# Side-chain swaps in a minibinder for a Bosea zinc uptake regulator

The starting design is an 84-residue, three-helix minibinder that sits against the zinc uptake regulator of Bosea sp. CRIB-10, a Fur family transcriptional regulator. The structures and binding effects described here all come from computation, and none is an experimental observation.

Target sequence: MAQMTRSTDLDGLIALGTARARSRRQSLTPLRTQVLAVLAAQSRPLGAYDIQRALSASKHMSPISIYRSLEFLMEIGLVHRLATQSAYVLLKRPPAENETLLCLVCRSCGEVDEVSSPAVGQTLGSTLAAASFTPASRLMEVEGDCSDCRRRMSLSHPG

Starting design: RSLEEYEELEDYLDEKFDKIYEKYYKLNRYSGSDGGGSSEEEFFEEFAARFQRMDDEELERFLEALEEELEEEEERRRRRRRRR

Modelled complex:
């Protein structure tokens, strides 16, 4: 019920990202690390322009630099681009290769939460195998209303 | 290659992209004071759209051509003050 922490284990994600970059003969550069930090500081999805503006460096980053960083972070599984928006979120607990992750997107406030479930993963895997379909991703987006927004609607005070 | 060598190359490329973008922005900007965030956002996305369909080879050629064009435009602007 009570939220314990909104902070993300950034050091852990950096270590994971460094290891995954190394396995691809690439690196988690300072810019890529800064993009992770920007996304980690927010619970809402950010567009590429939002990320440029949030970077605290005094440089004016080019769109090329920003999008290349985002593409790399998605390739190594630390960032996800929402299908319903031109916006990006950090995966706070990136799933294992065979794990299914649910991204819960609140349609009222835009915040995103993460849930994993072995039962959903098993059912999804069985269904896709029966359809002879090979998924490119085991991440699913579910749109709904978060508990905070439902509580605000119950109080008849639109959020 | 070492981790440090990969980082140095990527840092160099990012700095080069940023310098080209800054020049492009200065030469093509029309509403600096009142353009606000939405005007800058539109410019950001318009620039991005030009390279989104390019492979690495096309992108390299595009940026080289753009850099040359920007240098020529800066030189042309310096010459225009010769009209008397």
């Amino acid at each position: 019920m009570a939220q314990m922490t909104r902070s993300t284990d950034l050091d852990g994600l950096i270590a994971l990202g460094t290891a995954r970059a190394r396995s691809r003969r690439q690196s988690l550069t300072p810019l890529r690390t800064q993009v992770l930090a920007v996304l980690a500081a927010q619970s809402r999805p950010l567009g590429a322009y939002d990320i440029q503006r949030a970077l605290s460096a005094s440089k004016h980053m080019s769109p090329i630099s920003i999008y290349r960083s985002l593409e790399f972070l998605m390739e190594i599984g630390l960032v996800h681009r929402l299908a319903t928006q031109s916006a990006y979120v950090l995966l706070k607990r990136p799933p294992a290769e065979n794990e299914t992750l649910l991204c819960l997107v609140c349609r009222s406030c835009g915040e995103v939460d993460e849930v994993s479930s072995p039962a959903v993963g098993q059912t999804l895997g069985s269904t896709l195998a029966a359809a002879s379909f090979t998924p490119a991703s085991r991440l699913m987006e579910v749109e709904g209303d978060c508990s905070d927004c439902r509580r605000r609607m119950s109080l008849s005070h639109p959020g | 290659r070492s981790l440090e060598e990969y980082e140095e190359l990527e840092d160099y490329l990012d700095e080069k992209f940023d310098k080209i973008y800054e020049k492009y922005y200065k030469l093509n900007r029309y509403s600096g004071s009142d353009g606000g965030g939405s005007s800058e956002e539109e410019f950001f996305e318009e620039f991005a759209a030009r390279f989104q369909r390019m492979d690495d080879e096309e992108l390299e050629r595009f940026l080289e051509a753009l850099e040359e064009e920007l240098e020529e435009e800066e030189e042309r602007r310096r010459r225009r003050r010769r009209r008397r």

Binder helix 1 runs from the target's Arg25–Thr29 stretch to the region around Ser62. Along the way, its Glu10 forms a salt bridge with target Arg68, and its Asp18 hydrogen-bonds to target Ser62 and Ser65. Helix 2 lies across the target's Tyr49, Pro63, Ile64 and Tyr67, while helix 3 touches Ile64.

Each candidate is made from, and compared with, the working design, meaning the best one so far.

## E40P/E41V/F44W

The combination E40P/E41V/F44W in helix 2 is predicted to be very harmful. In the working design, binder Glu40 and Glu41 rest on target Tyr49, and binder Phe44 fits among target Ala48, Tyr49, Gln52 and Pro63. The candidate has no reliable placement on the target. It shortens both glutamates and enlarges the ring, so the loss cannot be assigned to one swap.

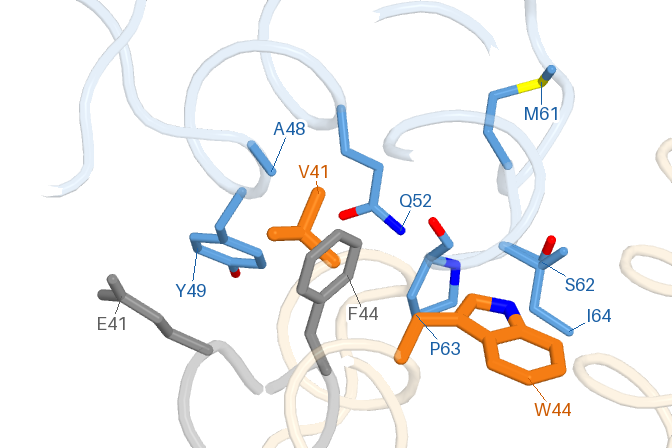
F44W and E41V overlaid on the earlier pose near target Tyr49, Gln52 and Pro63, with old side chains in gray, new ones in orange and target residues in blue. In every panel, a dashed line is a polar contact in that particular model; the text goes by what most predictions agree on, which may be fewer bonds.

## A49E

With A49E, also in helix 2, the modelled interface deteriorates sharply. Binder Ala49 has no lasting contact with the target, yet the glutamate version yields no trustworthy pose. The swap adds negative charge to an already acidic helix, but the contacts do not explain the result.

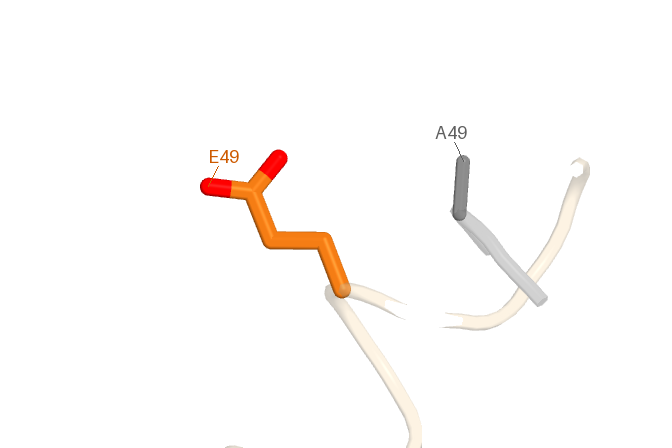
A49E overlaid on the earlier pose, with no target residue near enough to show.

## F44Y

F44Y has a negative predicted effect. Binder Tyr44 keeps target Pro63 and hydrogen-bonds to the backbone of Ile64, but gives up Ala48, Tyr49 and Gln52.

The pose shifts as well. Binder Gln52 meets target Tyr67 and binder Arg53 pairs with target Glu71, while helix 1 loses its contacts with target Arg25 and Thr29 and its salt bridge to Arg68. The added hydroxyl may favor a placement that suits the rest of the binder less well.

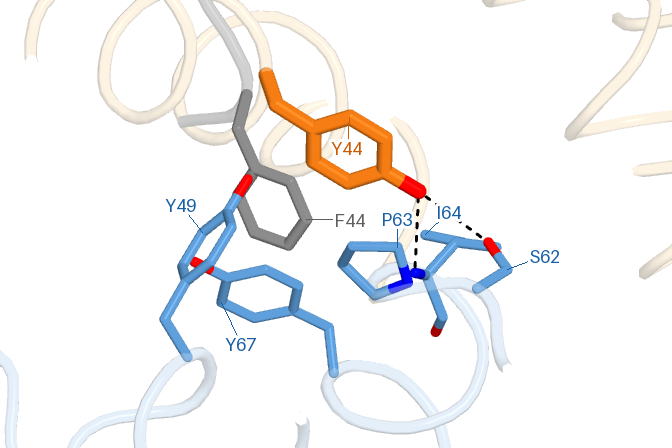
F44Y, with the old binder overlaid on the new pose, near target Tyr49, Pro63, Ile64 and Tyr67.

## E41L/F44Y/F51V

The predicted effect of E41L/F44Y/F51V is strongly negative. No dependable pose remains to show the new contacts. These helix 2 swaps alter the side chains lying on target Tyr49 and remove the binder's Phe51 ring, which covers target Pro63, Ile64 and Tyr67. Valine probably cannot span that surface, although its share of the loss is unknown.

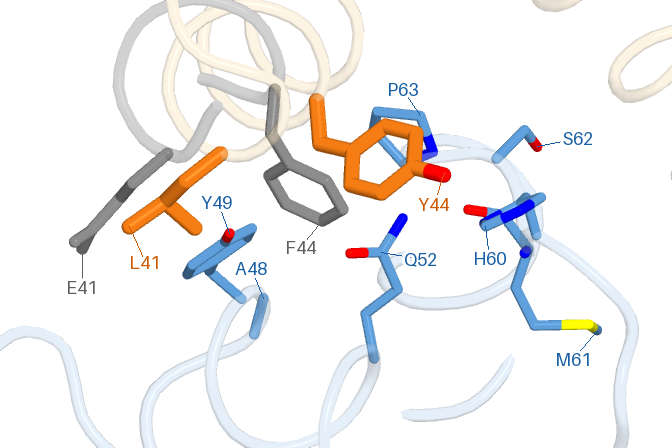
F44Y and E41L overlaid on the earlier pose near target Ala48, Tyr49, Gln52 and Pro63.

## D14E

The modelled interface improves with D14E, in the middle of helix 1. Binder Asp14 only grazes target Leu31 and Ser65. Glu14 hydrogen-bonds to target Thr29, rests against Leu31 and makes a backbone hydrogen bond with Ser65. Nearby, binder Glu10 gains contact with target Arg32.

The charge is unchanged, so the benefit plausibly comes from the reach of the extra methylene, perhaps aided by glutamate's greater preference for helices. D14E becomes part of the working design.

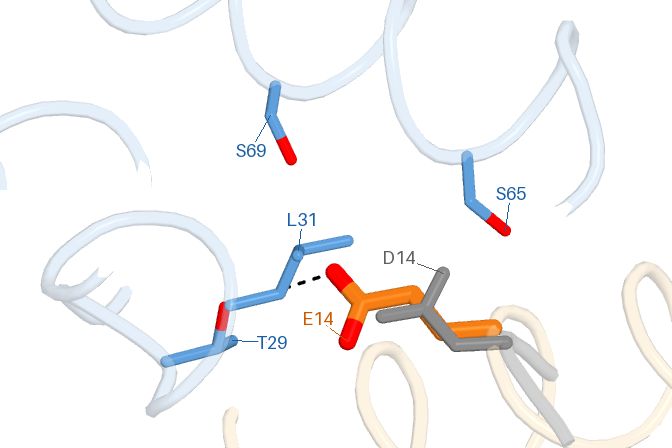
D14E beside target Thr29, Leu31, Ser65 and Ser69.

## D18G

One turn further along helix 1, D18G is predicted to be harmful. Binder Asp18 lies against target Met61 and hydrogen-bonds to Ser65 and to both the side chain and backbone of Ser62. Glycine barely reaches Ser62, and binder Glu14 also loses its bond to Ser65.

Binder Phe44 picks up target Ile66, which apparently does not compensate. A short carboxylate suits this cluster of hydrogen-bond donors, whereas glycine offers no side chain and may loosen the helix.

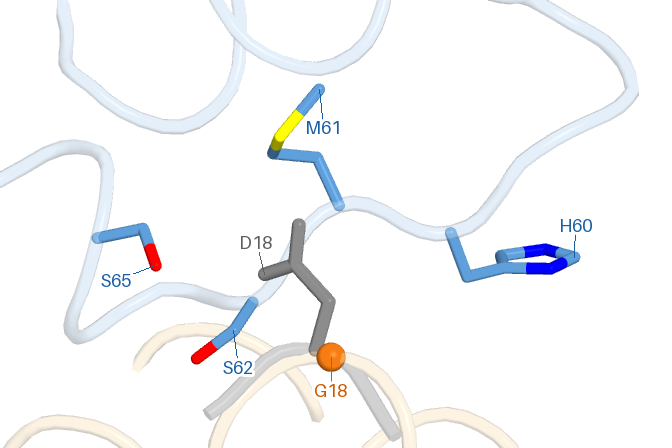
D18G beside target His60, Met61, Ser62 and Ser65.

## F44W

On its own, F44W makes the modelled interface deteriorate severely. The snug fit of binder Phe44 between target Tyr49 and Pro63 gives way to a complex with no credible pose. The larger indole may simply not fit there. This swap could be enough to account for the E40P/E41V/F44W result, though that does not clear the other two.

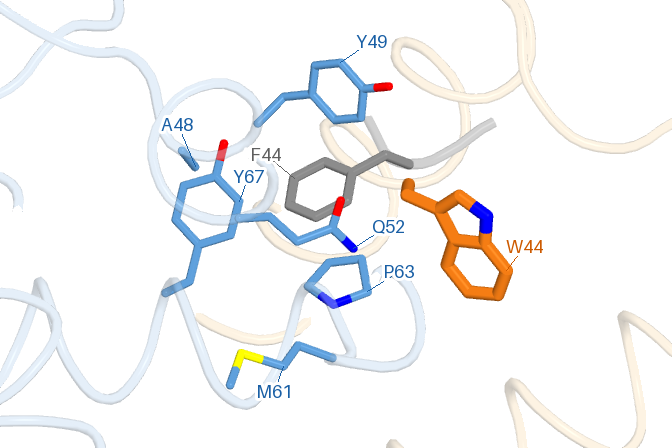
F44W overlaid on the earlier pose near target Ala48, Tyr49, Gln52 and Pro63.

## F17V/D18N/F47Y

For F17V/D18N/F47Y, the predicted effect is large and negative. In the working design, binder Phe17 lies on target Ile64 and Arg68, binder Phe47 covers Pro63 and Ile64, and binder Asp18 engages the serines. The candidate cannot be placed with confidence. Lost bulk at 17, lost charge at 18 and a hydroxyl in nonpolar surroundings at 47 could each contribute.

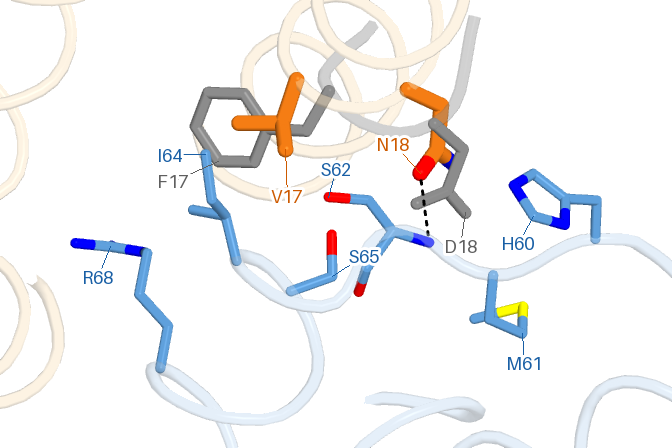
D18N and F17V near target Ser62, Ile64, Ser65 and Arg68.

## D11I/A49E/E71N

Together, D11I/A49E/E71N are predicted to be helpful. In helix 1, binder Asp11 hardly meets target Thr29 and Pro30, whereas Ile11 packs against both, and binder Glu14 now packs on Thr29 too. A branched hydrocarbon suits a threonine methyl and a proline ring. Binder positions 49 and 71, in helices 2 and 3, make no steady target contact before or after.

D11I is the most plausible source of the gain, but it is never tested alone. A49E, so damaging by itself in the starting design, is tolerated in this setting for reasons the contacts do not reveal. All three swaps enter the working design.

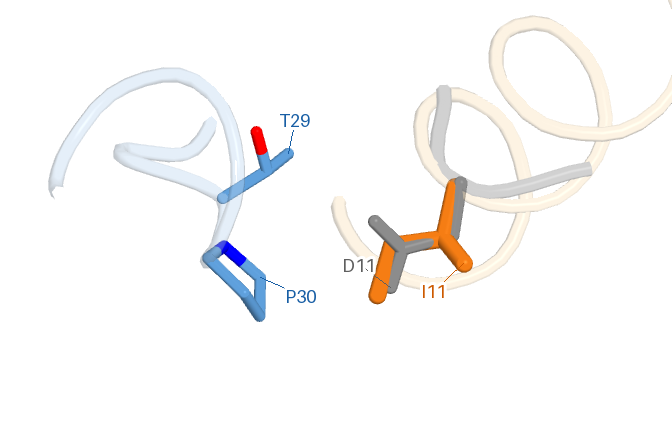
D11I beside target Thr29 and Pro30.

## S31L

S31L, in the binder loop after helix 1, is predicted to be harmful. Neither serine nor leucine makes a steady contact with the target, and the only visible change is that binder Glu14 stops packing on target Thr29. A hydrophobic residue may suit this flexible loop poorly, but the contacts leave the cause unclear.

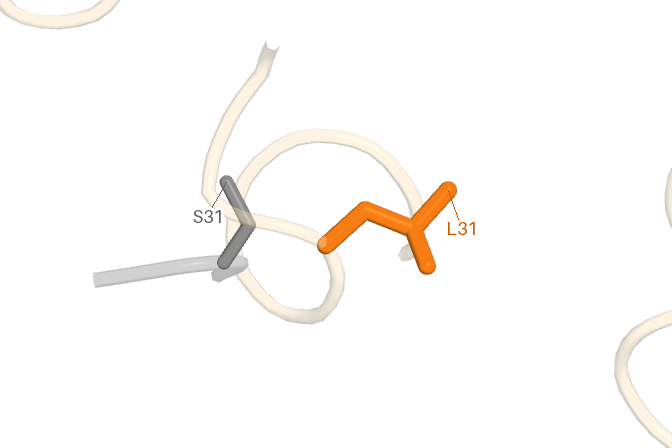
S31L, with no target residue near enough to show.

## E40A

The modelled interface deteriorates greatly under E40A, near the start of helix 2. Alanine loses the contact that binder Glu40 makes with target Tyr49.

Helix 1 rearranges too. Binder Glu10 leaves target Thr29, Arg32 and its Arg68 salt bridge for Gln26 and the Ser27 backbone, while binder Glu14 forms a salt bridge with Arg32. This suggests that the long side chain at 40 helps hold the whole binder in register.

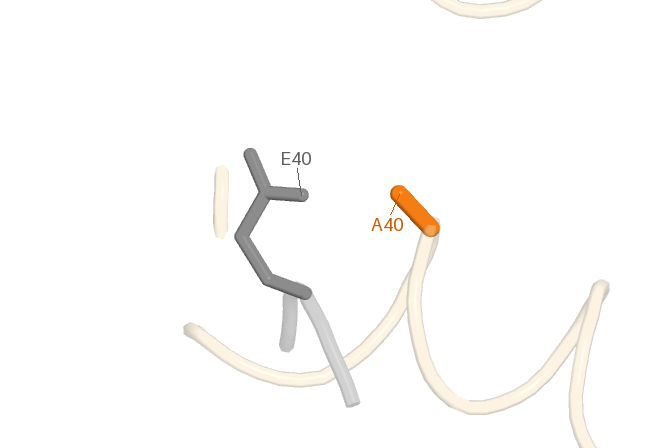
E40A, with the old binder overlaid on the new pose and no target residue near enough to show.

## F17A/E22N/F44Y

F17A/E22N/F44Y is predicted to be highly harmful. Binder Ala17 still touches target Ile64 but loses Arg68. At the far end of helix 1, Asn22 rests on target His60 and bonds to its backbone, replacing the hydrogen bond that Glu22 makes to that histidine. Binder Tyr44 keeps all of the phenylalanine's partners and adds target Ser62.

Elsewhere, binder Glu14 gains packing on target Ser65 and binder Gln52 on Tyr67, but packing is lost between binder Glu14, Tyr21 and Tyr25 and target Thr29, Met61 and His60, respectively. A less well-seated helix 1 is a reasonable explanation, though no swap is isolated. Keeping the contacts at 44 is evidently not enough.

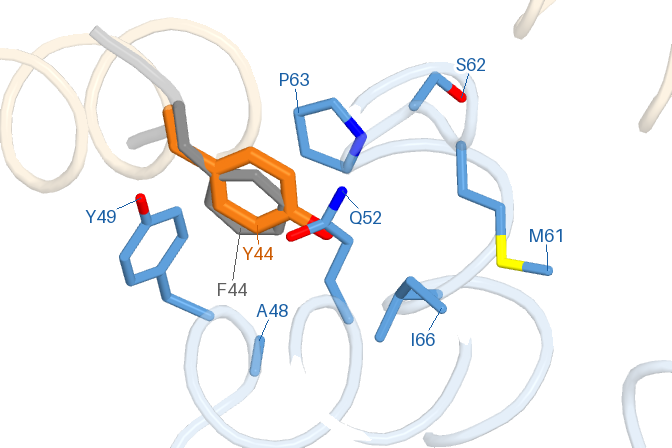
F44Y beside target Ala48, Tyr49, Gln52, Ser62 and Pro63.

## R1M

At the binder's N-terminus, R1M is predicted to be harmless, with no clear benefit. Binder Arg1 only brushes target Arg25, and methionine finds no steady partner. Binder Tyr6 moves from target Arg25 to Gln26 and Ser27, binder Leu3 meets Gln26, and binder Glu14 loses its packing on Thr29. This edge of the interface seems able to trade contacts at little cost. The working design keeps Arg1.

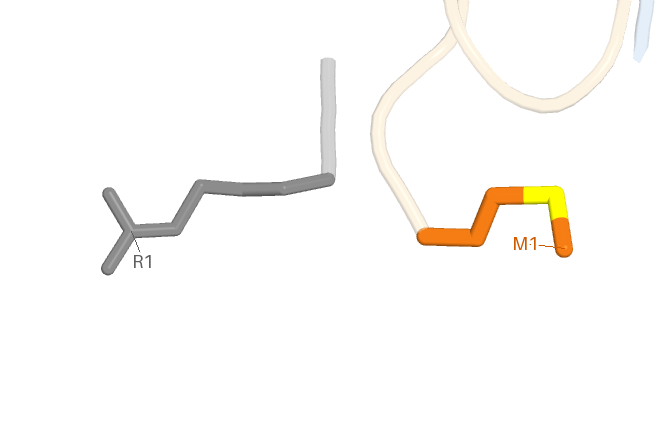
R1M, with no target residue near enough to show.

## Y6R

Y6R, early in helix 1, has a strongly negative predicted effect. Binder Tyr6 lies against target Arg25, a pairing that suits an aromatic ring. Arg6 keeps that contact and hydrogen-bonds to the Arg25 backbone, but brings two positive charges close together.

Binder Leu3 gains target Gln26, while binder Glu14 loses its packing on Thr29 and binder Glu45 its hydrogen bond to Tyr67. Since Tyr6 leaves Arg25 at little cost in R1M, repulsion is a likelier cause than the loss of that ring contact alone.

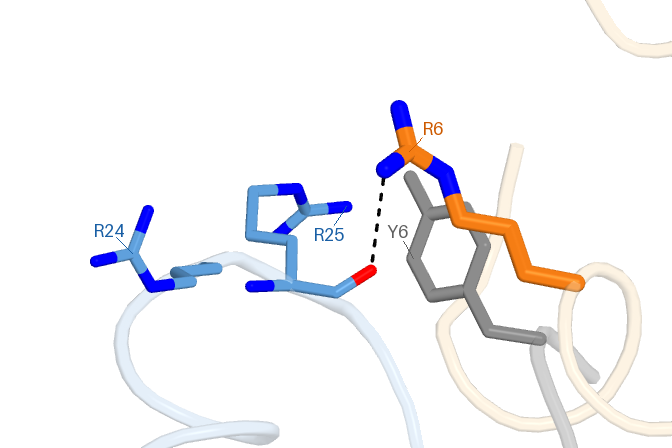
Y6R beside target Arg24 and Arg25.

## F17A/F44Y/Q52A

With F17A/F44Y/Q52A, the modelled interface deteriorates. Binder Ala17 loses target Ile64 and Arg68 and only skims Ser62 and Ser65. Binder Tyr44 lies on target Pro63 and Ile64, away from Tyr49. Just past helix 2, binder Gln52 barely meets target Tyr67, whereas Ala52 rests on target Glu71.

Target Arg68 finds new partners in binder Phe51, Met54 and Leu59. However, binder Asp18 and Glu45 lose their hydrogen bonds to target Ser65 and Tyr67, and binder Phe47 leaves Pro63. The binder appears to resettle around the altered side chains, with no single swap identifiable as the cause.

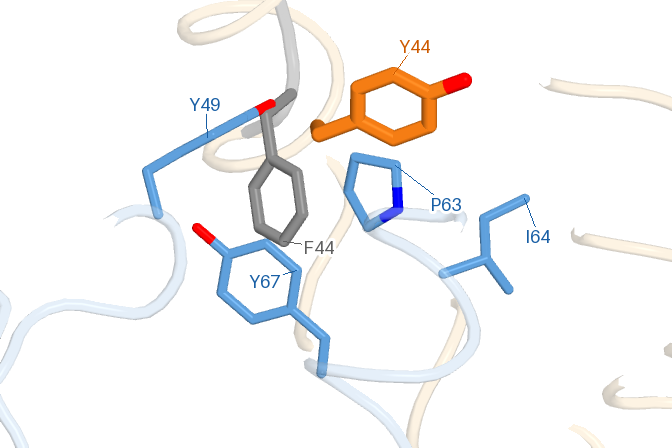
F44Y, with the old binder overlaid on the new pose, near target Tyr49, Pro63, Ile64 and Tyr67.

## The resulting design

The best design overall carries D11I/D14E/A49E/E71N. Its modelled interface is greatly improved over the start and is predicted with confidence.

Final design: RSLEEYEELEIYLEEKFDKIYEKYYKLNRYSGSDGGGSSEEEFFEEFAERFQRMDDEELERFLEALEEELNEEEERRRRRRRRR

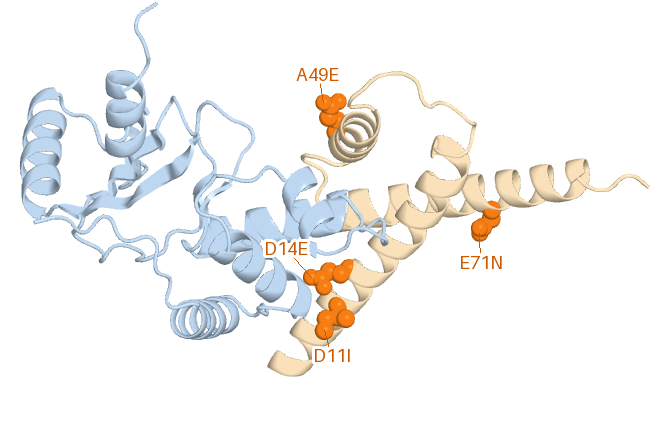
The whole final complex, with the target in pale blue, the binder in pale orange and the side chains that differ from the start as orange spheres.

## What this target wants from a binder

The predictions favor a nonpolar cover over target Pro63 and Ile64, supplied by binder Phe17, Tyr21, Phe44, Phe47 and Phe51 with Leu59 and Leu63. At 44, phenylalanine is preferred to both tyrosine and tryptophan. The other three phenylalanines are changed only in combinations, all unfavorable, so the case for each is less direct.

Around that core, the models favor well-placed acidic side chains. Binder Glu14 is long enough to reach target Thr29 and Leu31, Asp18 bonds to Ser62 and Ser65, and Glu40 rests on Tyr49. In the final model, binder Glu10 forms salt bridges with target Arg32 and Arg68, Asp56 also pairs with Arg68, and Glu45 bonds to Tyr67. A branched hydrophobic residue at 11 appears to suit target Thr29 and Pro30.

The predictions argue against a positive charge at binder position 6 facing target Arg25, against trimming positions 18 or 40, and against leucine at loop position 31. They also suggest checking swaps away from the interface in their full context, since position 49 behaves differently in different designs.